A methionine, at the end of a short serine-proline-glycine turn, is the landmark of this site on a CheW-like domain-containing protein from candidate division NC10. Beside it lie nonpolar strand residues and a leucine from the last helix. The binder is a helical minibinder of 81 residues.

Target sequence: MMVAGEETSGAERRAALLRQADEAAQAQEARDGAAIHLLLVALRGEHYGFPLDRVREVVKPAPITPVPSIPEHILGVMNLRGEILPVLDLKRLLGLGAGAADPQGRIVIVKSPGMAVGFLADSVEDAIEVRGTLEPPLATLPERQAQYLQGQVAHADRLVGVLNVEALLHRRE

Starting binder: SMTERERELVRAIERQIEEIEELLERGDLSEERRRILERALDQLEDFLRGYRETGNEFYSEELIAIMYYAFQNQIDYVRRQ

The predicted pose of the binder on its target:
């Protein structure tokens, strides 16, 4: 039942225009190529992104139980609401060196087959949408870093390293 | 494609699952300890299923070992109570 009135009619018209604009934006996105959705993190002042569909949640660091005789990039295990999961130091994994604990530190919990895995980052910024071509990692980038990247993409006058989650988890040495 | 070390770790995890199942069958656990073991069992079974579905190659040997270590500690903790 429609109520005759300037306010009701205007709201319905505005809603319709917004839906049409959204549909047009989606069509433009398809023509311009796939958008890349990332969770932006910082490591030593540089920006990296997790594919957003691989992120389960972001948590503040909780106590991590060390495990003897493990590689230095693996911090140990944590208990997240009854779930036991390993926590890796993303800076160490990428060869960026160890730093002091960052008060803004966060653990990014990643979906993976059969378990969750946490990655410690210096900070978590925001979820971003990037339109553009994912470029291969720069040739001058150390192999230790490049092996963990799908590529790099420009965003807001910065270069963002897009993380390869499988590479972070599957390590053969 | 699995190394001998990886096979040993997977068998060790399979034994952990059996140990948890035996403890749960005895029926003498507190409600809290029962919940701890039930969660551990679910996680270990999910881990093995996911690992096998990826062709037994997805996770590094170190991650497999850490899973074993973490849940052994949890089993031992529950047994002491």
């Amino acid at each position: 039942m429609m109520v005759a009135g300037e306010e009701t009619s205007g709201a319905e018209r505005r809603a319709a225009l917004l839906r049409q604009a959204d549909e047009a934006a989606q069509a433009q996105e398809a023509r311009d190529g796939a958008a890349i959705h990332l969770l932006l993190v910082a490591l030593r002042g540089e920006h990296y992104g997790f594919p957003l569909d691989r992120v389960r949640e972001v948590v503040k660091p909780a106590p991590i139980t060390p495990v003897p005789s493990i590689p230095e990039h693996i911090l140990g295990v944590m208990n997240l609401r009854g779930e036991i999961l390993p926590v890796l130091d993303l800076k160490r994994l990428l060869g960026l060196g160890a730093g002091a604990a960052d008060p803004q530190g966060r653990i990014v919990i990643v979906k993976s087959p059969g378990m969750a895995v946490g990655f410690l980052a210096d900070s978590v910024e925001d979820a971003i949408e990037v339109r553009g071509t994912l470029e291969p990692p720069l040739a001058t980038l150390p192999e230790r870093q490049a092996q963990y990247l799908q590529g790099q993409v420009a965003h807001a006058d910065r270069l963002v390293g897009v993380l390869n989650v499988e590479a972070l988890l599957h390590r053969r040495e | 494609s699995m190394t001998e070390r990886e096979r040993e770790l997977v068998r060790a995890i399979e034994r952990q699952i059996e140990e948890i199942e035996e403890l749960l069958e005895r029926g003498d656990l507190s409600e809290e300890r029962r919940r701890i073991l039930e969660r551990a069992l679910d996680q270990l079974e999910d881990f093995l299923r996911g690992y096998r579905e990826t062709g037994n190659e997805f996770y590094s040997e170190e991650l497999i070992a850490i899973m074993y270590y973490a849940f052994q500690n949890q089993i031992d903790y529950v047994r002491r109570q």

Every structure and binding verdict here comes from prediction, and none from measurement. Each mutant is compared with its parent, the best design so far. Substituted residues always belong to the binder, and the residues they touch belong to the target.

Would F47V, Y59K, S60K and E62M compromise the binder's hold? Phe47, on the second helix, meets Gly114 and Met115. In the following loop, Tyr59 touches Ser112, Pro113, Met115 and Leu169, and Ser60 touches Arg171. Glu62, on the third helix, rests on Pro71. Yes, the predicted loss is severe. No reliable pose emerges, though removing two aromatic rings from largely nonpolar surroundings is a plausible cause.

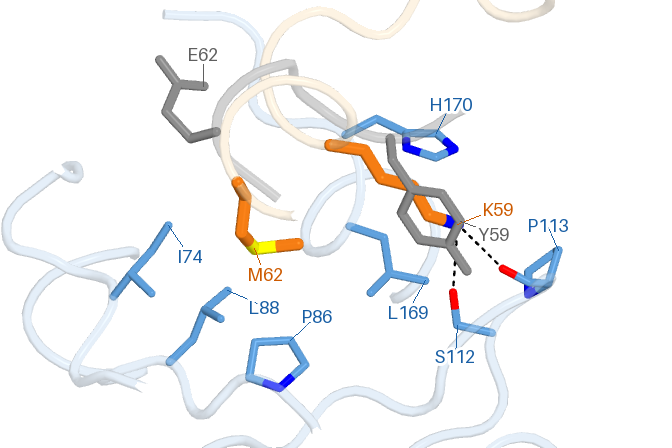
Y59K and E62M near target Pro113, Leu169 and Ile74, with old side chains gray, new ones orange and target residues blue. Each close-up shows one of several predicted models, with close polar atoms joined by dashes; the discussion ignores those that don't recur across predictions.

Would swapping in Q43N, E57R, F58M and Y59V improve the design? Gln43 hydrogen-bonds to the Ile84 backbone, Glu57 and Phe58 bond to His170 through their backbones, and Tyr59 bonds to Ser112 and Pro113. No, a large predicted setback. Asn43, Arg57 and Met58 only graze the target, while Val59 keeps Met115 and Leu169 but loses the hydrogen bonds. The shorter side chains at 43 and 59 probably cannot reach.

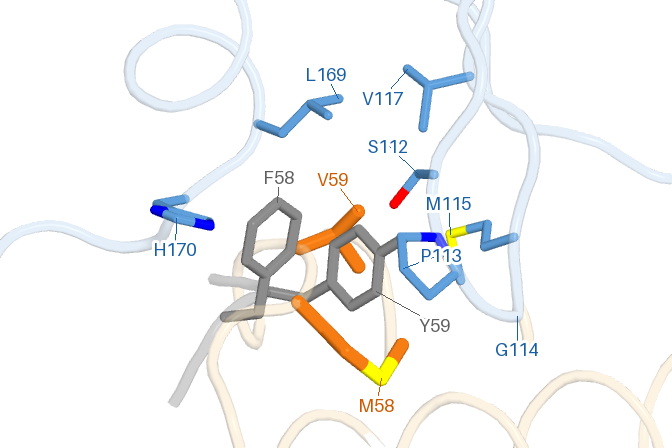
Y59V and F58M near target Pro113, Met115 and Leu169.

Do R39S, Y59G, F71L and Q74K make a stronger binder or a weaker one? Arg39 touches Gly82, Tyr59 lies against the methionine's turn, and Phe71 and Gln74 share Ile84. Much weaker, by prediction. Leu71 and Lys74 keep Ile84, and Ser39 bonds to Gly82, but Gly59 offers just a backbone bond to His170. The binder's Phe47 also loses its contacts, suggesting that the tyrosine helps seat it.

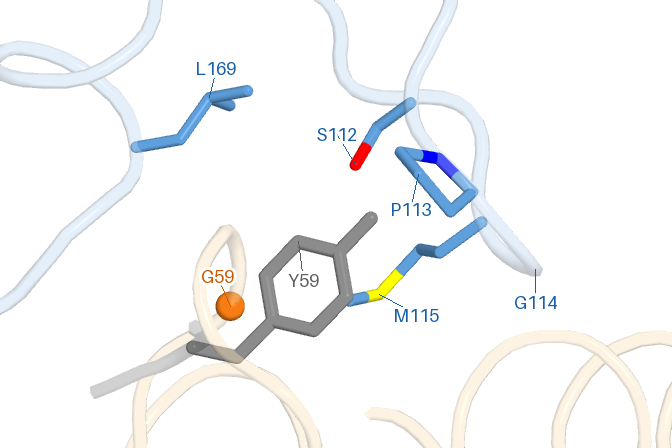
Y59G near target Ser112, Pro113 and Met115.

Would R33Q, D46R, I66T and M67L help or hurt? Arg33 has no steady partner, Asp46 brushes Gly114, Ile66 meets Val67, Ile70 and Ile74, and Met67 meets Met115. They help in the model, and this mutant becomes the parent. Thr66 shifts to Pro86, Leu67 keeps Met115, and the binder's Tyr59 gains a bond to the Met115 backbone. Arg46 grazes Glu83, perhaps a better charge match, but no single substitution can be credited.

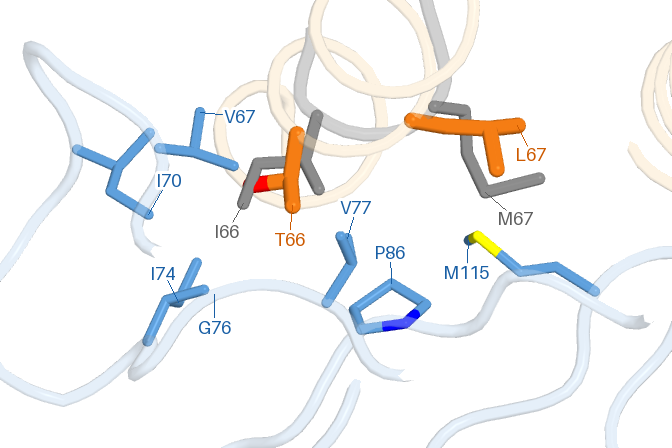
I66T and M67L near target Ile74, Pro86 and Met115.

Where does a mutant with R39Y, R46S, F58Y and T66I stand? Arg39 touches Gly82, Arg46 skims Glu83 and Gly114, Phe58 meets Pro113, Glu166 and Leu169, and Thr66 meets Pro86. Far behind the parent in predicted binding. Tyr39 loses its footing, yet Tyr58 adds a bond to the target's Arg54, and Ile66 adds Ile70 and Ile74. These contacts hardly explain the drop.

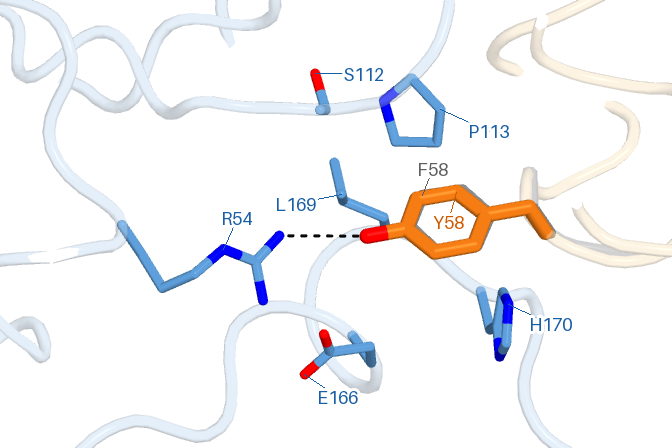
F58Y near target Arg54, Pro113 and Leu169.

Are Q43E, T54Y, L63V and Y69D likely to loosen the grip? Gln43 lies along Glu83 and Ile84, Thr54 touches Pro113, Leu63 meets Pro86 and Leu169, and Tyr69 meets Val67. Yes, drastically, the prediction says. The complex cannot be placed with confidence. Glu43 may be repelled by Glu83, and Asp69 would bring charge to a nonpolar partner.

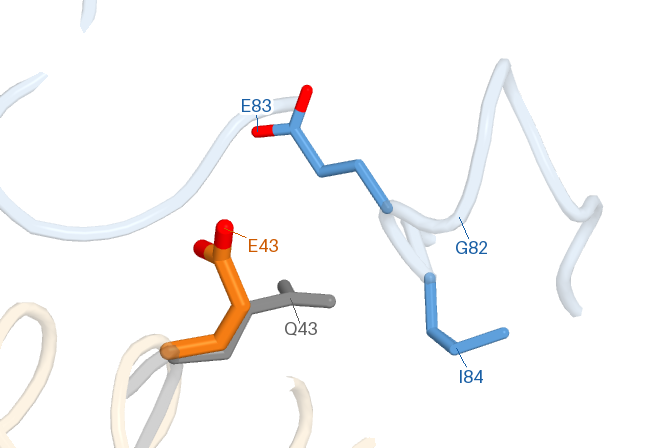
Q43E, laid onto the parent's pose, near target Gly82, Glu83 and Ile84.

Would trading the parent for E45V, E57R, F58A and L63I be an improvement? Glu45 has no steady contact, Glu57 bonds to His170, Phe58 spans Pro113, Glu166 and Leu169, and Leu63 touches Pro86 and Leu169. Yes, a predicted improvement, and all four carry forward. Val45 stays clear of the target, Arg57 only brushes His170, and Ala58 keeps just Pro113. Ile63 exchanges Pro86 for Leu88, so its branched shape may fit better, though it is not tested alone.

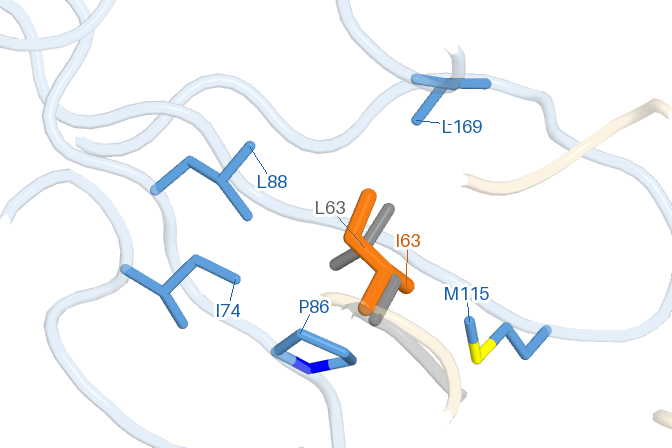
L63I near target Pro86, Leu88 and Leu169.

Which describes the Q43V, F47W, G50R and R57Y mutant, stronger or weaker? Gln43 and Phe47 bond to the backbones of Ile84 and Gly114, Gly50 skims the turn, and Arg57 skims His170. Far weaker, as modelled. Arg50 reaches Pro113 and Tyr57 bonds to His170, but Val43 and Trp47 lose both backbone bonds. Valine has no amide to offer, and tryptophan may be too bulky.

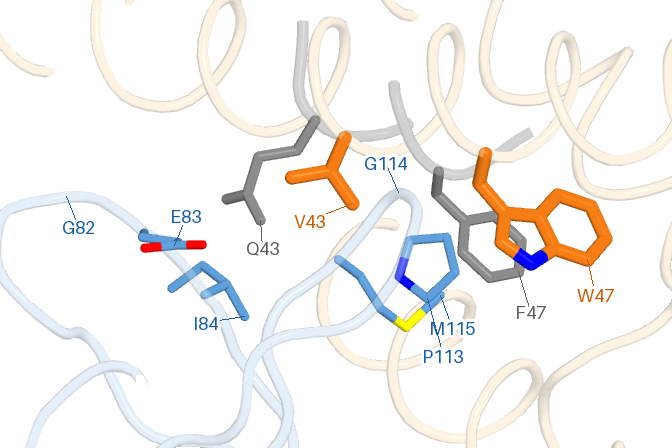
Q43V and F47W near target Ile84, Gly114 and Met115.

Do E6K, R46S, Y59H and Y69F help the interaction or hurt it? Glu6, on the first helix, grazes His170, Arg46 grazes Gly114, Tyr59 bridges the turn and Leu169, and Tyr69 touches Val67. They are predicted to hurt. Ser46 gains a bond to Gly114 and Phe69 keeps Val67. His59 retains the Pro113 bond but gives up Ser112 and Leu169, perhaps because its ring is smaller.

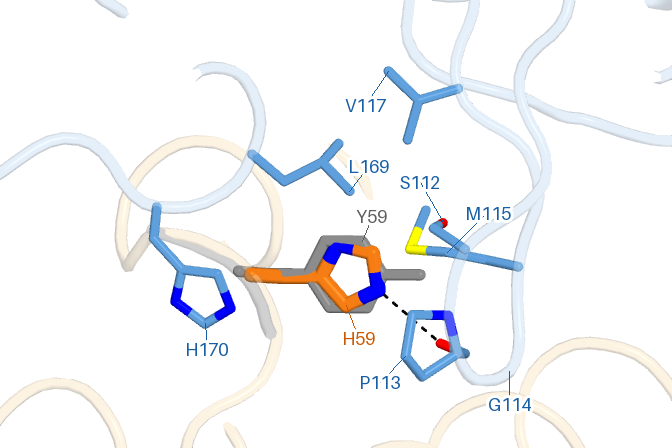
Y59H near target Pro113, Met115 and Leu169.

How do R39M, Y59F, E62R and F71M place against the parent? Arg39 now merely brushes Gly82, Tyr59 bonds to the Pro113 backbone, Glu62 touches Pro71, and Phe71 touches Ile84. Behind it, in the prediction. All four keep their partners, and Phe59 even adds Val117, but the Pro113 bond is gone. The missing hydroxyl may matter, as might the reversed charge at 62.

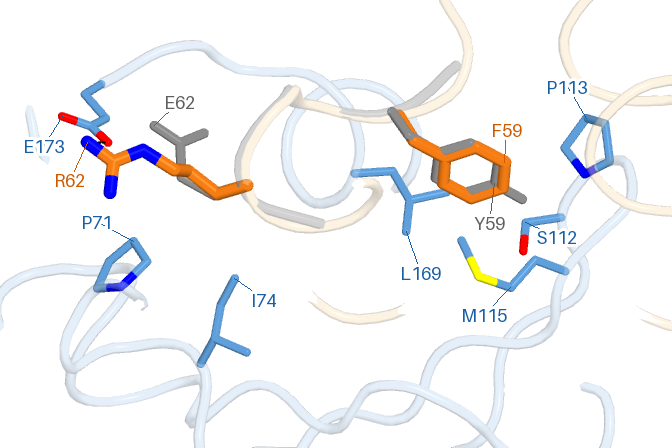
Y59F and E62R near target Pro71, Pro113 and Met115.

Would R46Y, G50Q, I63K and L67M weaken the hold? Arg46 and Gly50 lie lightly against the turn, Ile63 meets Leu88 and Leu169, and Leu67 meets Met115. Yes, the expected damage is heavy. No dependable pose is found. Burying the charge of Lys63 among leucines is the likeliest difficulty.

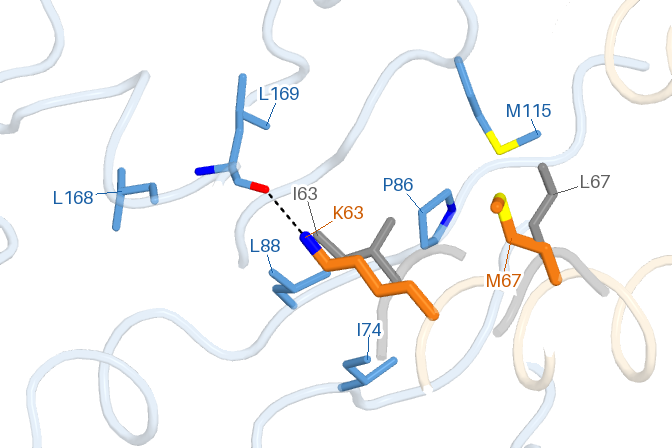
I63K and L67M near target Leu88, Met115 and Leu169.

Would switching to F47L, Y59L, S60E and E62L take us forward? Phe47 and Tyr59 flank Met115, Ser60 makes a backbone bond with Leu169, and Glu62 rests on Pro71. No, the model shows a major setback. Glu60 gains His73 and Leu62 keeps Pro71, but Leu47 loses the Gly114 bond and Leu59 touches only Leu169. Greasiness alone apparently cannot replace the rings.

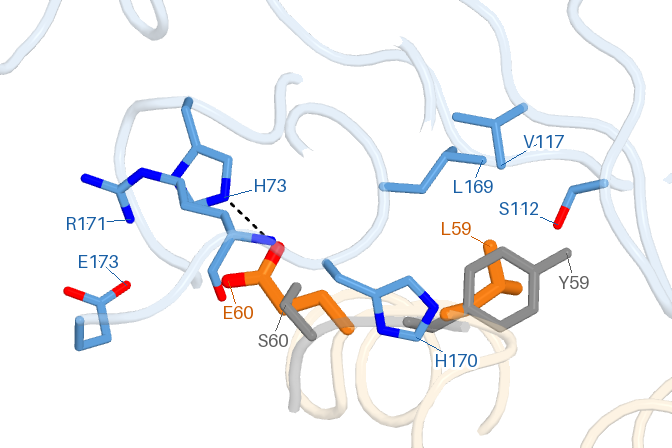
Y59L and S60E near target His73, Leu169 and Arg171.

Is the binder stronger or weaker with F47H, Y59N, S60L and Q74Y? Phe47 and Tyr59 hold the turn, Ser60 bonds to Leu169, and Gln74 skims Ile84. Very much weaker, by prediction, with no trustworthy pose. Smaller, more polar residues at 47 and 59 probably cover the methionine poorly.

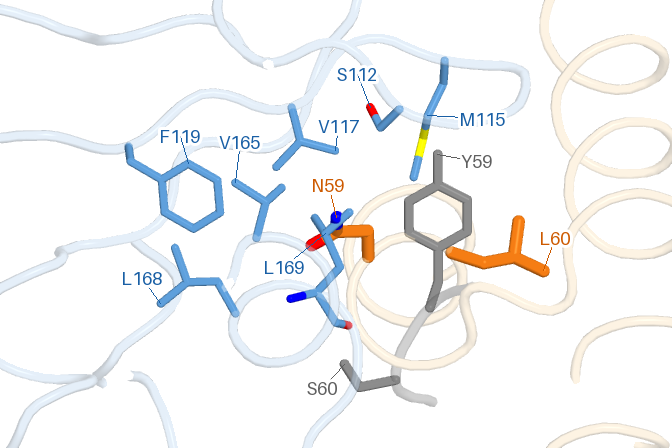
Y59N and S60L, laid onto the parent's pose, near target Ser112, Met115 and Leu169.

Will E6L, Q43E, F47D and E62T help or hurt? Glu6 brushes His170, Gln43 meets Glu83 and Ile84, Phe47 meets Gly114 and Met115, and Glu62 meets Pro71. They hurt badly in the model, which finds no convincing arrangement. New acids beside Glu83 and the nonpolar Met115 are plausible culprits.

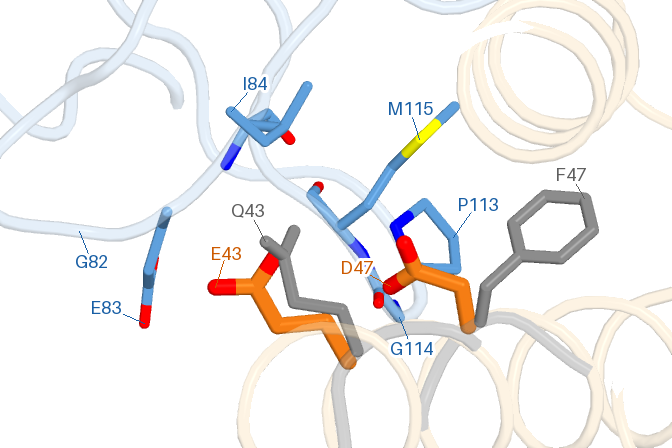
Q43E and F47D, laid onto the parent's pose, near target Glu83, Ile84 and Met115.

Where do R39Y, R57Q, L67I and Y69F leave us? Arg39 and Arg57 graze Gly82 and His170 respectively, Leu67 touches Met115, and Tyr69 touches Val67. Far behind the parent, as computed. Yet Tyr39 bonds to the backbones of Gly82 and Ile84, Gln57 bonds to His170, and the other two keep their partners. The contacts leave this loss unexplained.

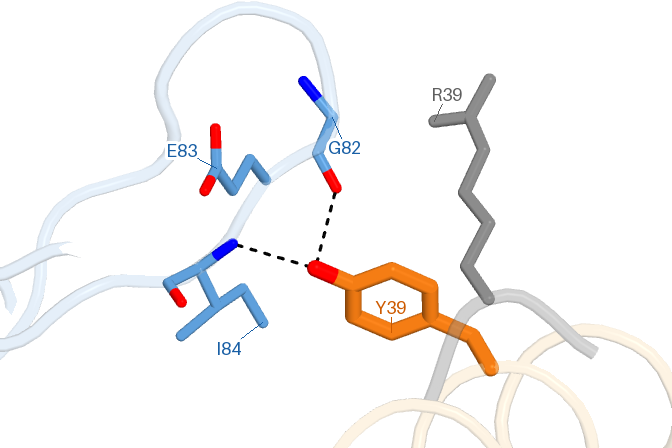
R39Y near target Gly82, Glu83 and Ile84.

Would Q43D, F47Y, Y59M and E62W undermine binding? Gln43, Phe47 and Tyr59 bond to the backbone at Ile84, Gly114 and Pro113 respectively, and Glu62 touches Pro71. Yes, a steep fall is predicted, and the pose is unresolved. Disturbing all three anchors together may be too much.

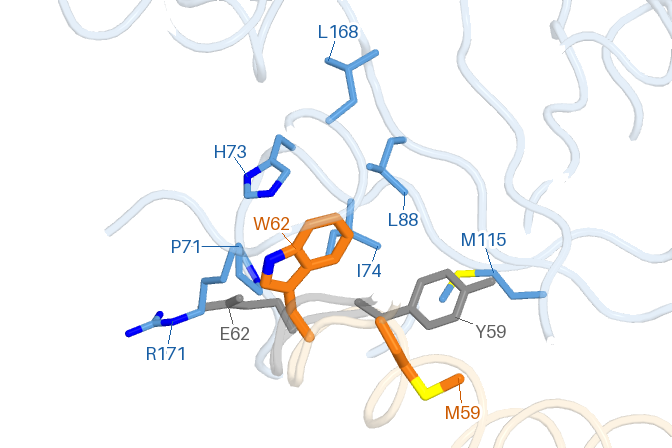
Y59M and E62W near target Pro71, His73 and Met115.

Would exchanging the parent for R39H, R46Y, I63M and Q74F pay off? Arg39, Arg46 and Gln74 lightly touch Gly82, Gly114 and Ile84 respectively, while Ile63 meets Leu88 and Leu169. No, it is a large computed setback. Phe74 has no steady partner, but His39 and Tyr46 sit closer and Met63 spreads to Pro86, Met115 and Val117. Broader contact need not mean better fit, and the cause is unclear.

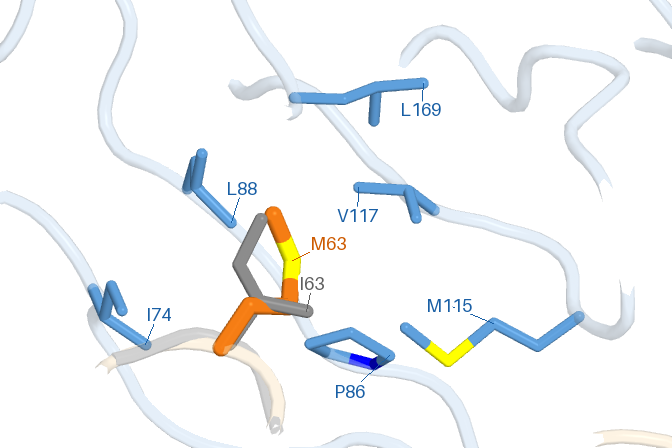
I63M near target Pro86, Leu88 and Met115.

Do R46D, I63L, T66I and Y69S give a stronger or a weaker binder? Arg46 skims Gly114, Ile63 meets Leu88 and Leu169, Thr66 now touches Ile74, and Tyr69 touches Val67. A weaker one, the model says. Ile66 adds Ile70, but Leu63 trades Leu88 for Pro86, and Ser69 nearly lets go of Val67. The first three restore starting residues, consistent with the earlier gains arising partly there.

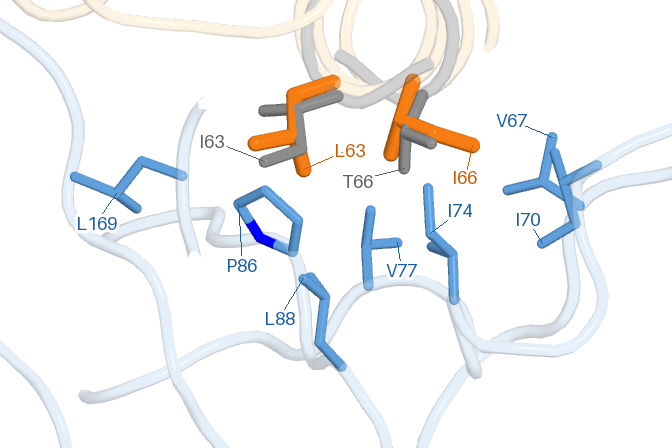
T66I and I63L near target Ile70, Ile74 and Leu88.

The best design overall therefore carries R33Q, E45V, D46R, E57R, F58A, L63I, I66T and M67L. It is predicted to bind far better than the start, with a confidently modelled interface.

Final binder: SMTERERELVRAIERQIEEIEELLERGDLSEEQRRILERALDQLVRFLRGYRETGNRAYSEEIIATLYYAFQNQIDYVRRQ

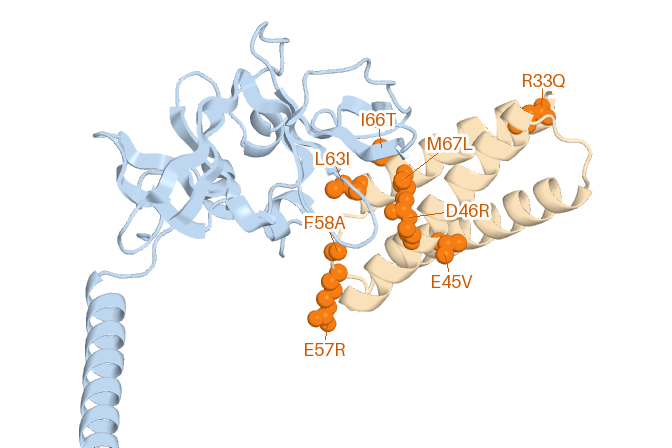
The final complex, target pale blue and binder pale orange, with side chains that differ from the start as orange spheres.

What does this target want? The predictions favor three binder anchors: the amide of Gln43 at the target's Ile84 backbone, the ring of Phe47 against Met115, and Tyr59, whose ring and hydroxyl suit the turn around Pro113. Every mutant altering one of them fares worse, though always with other substitutions alongside.

Around these, the predictions favor nonpolar Ile63 against the target's Leu88 and Leu169, Leu67 on Met115, Tyr69 on Val67, Ala70 on Val77 and Phe71 on Ile84. Modest side chains serve at binder positions 54, 58 and 66, with Ser60 bonding through its backbone to Leu169 and Glu62 resting on Pro71. They argue against acids near the target's Glu83, charges on its nonpolar patch, and added contacts that come at the expense of an anchor.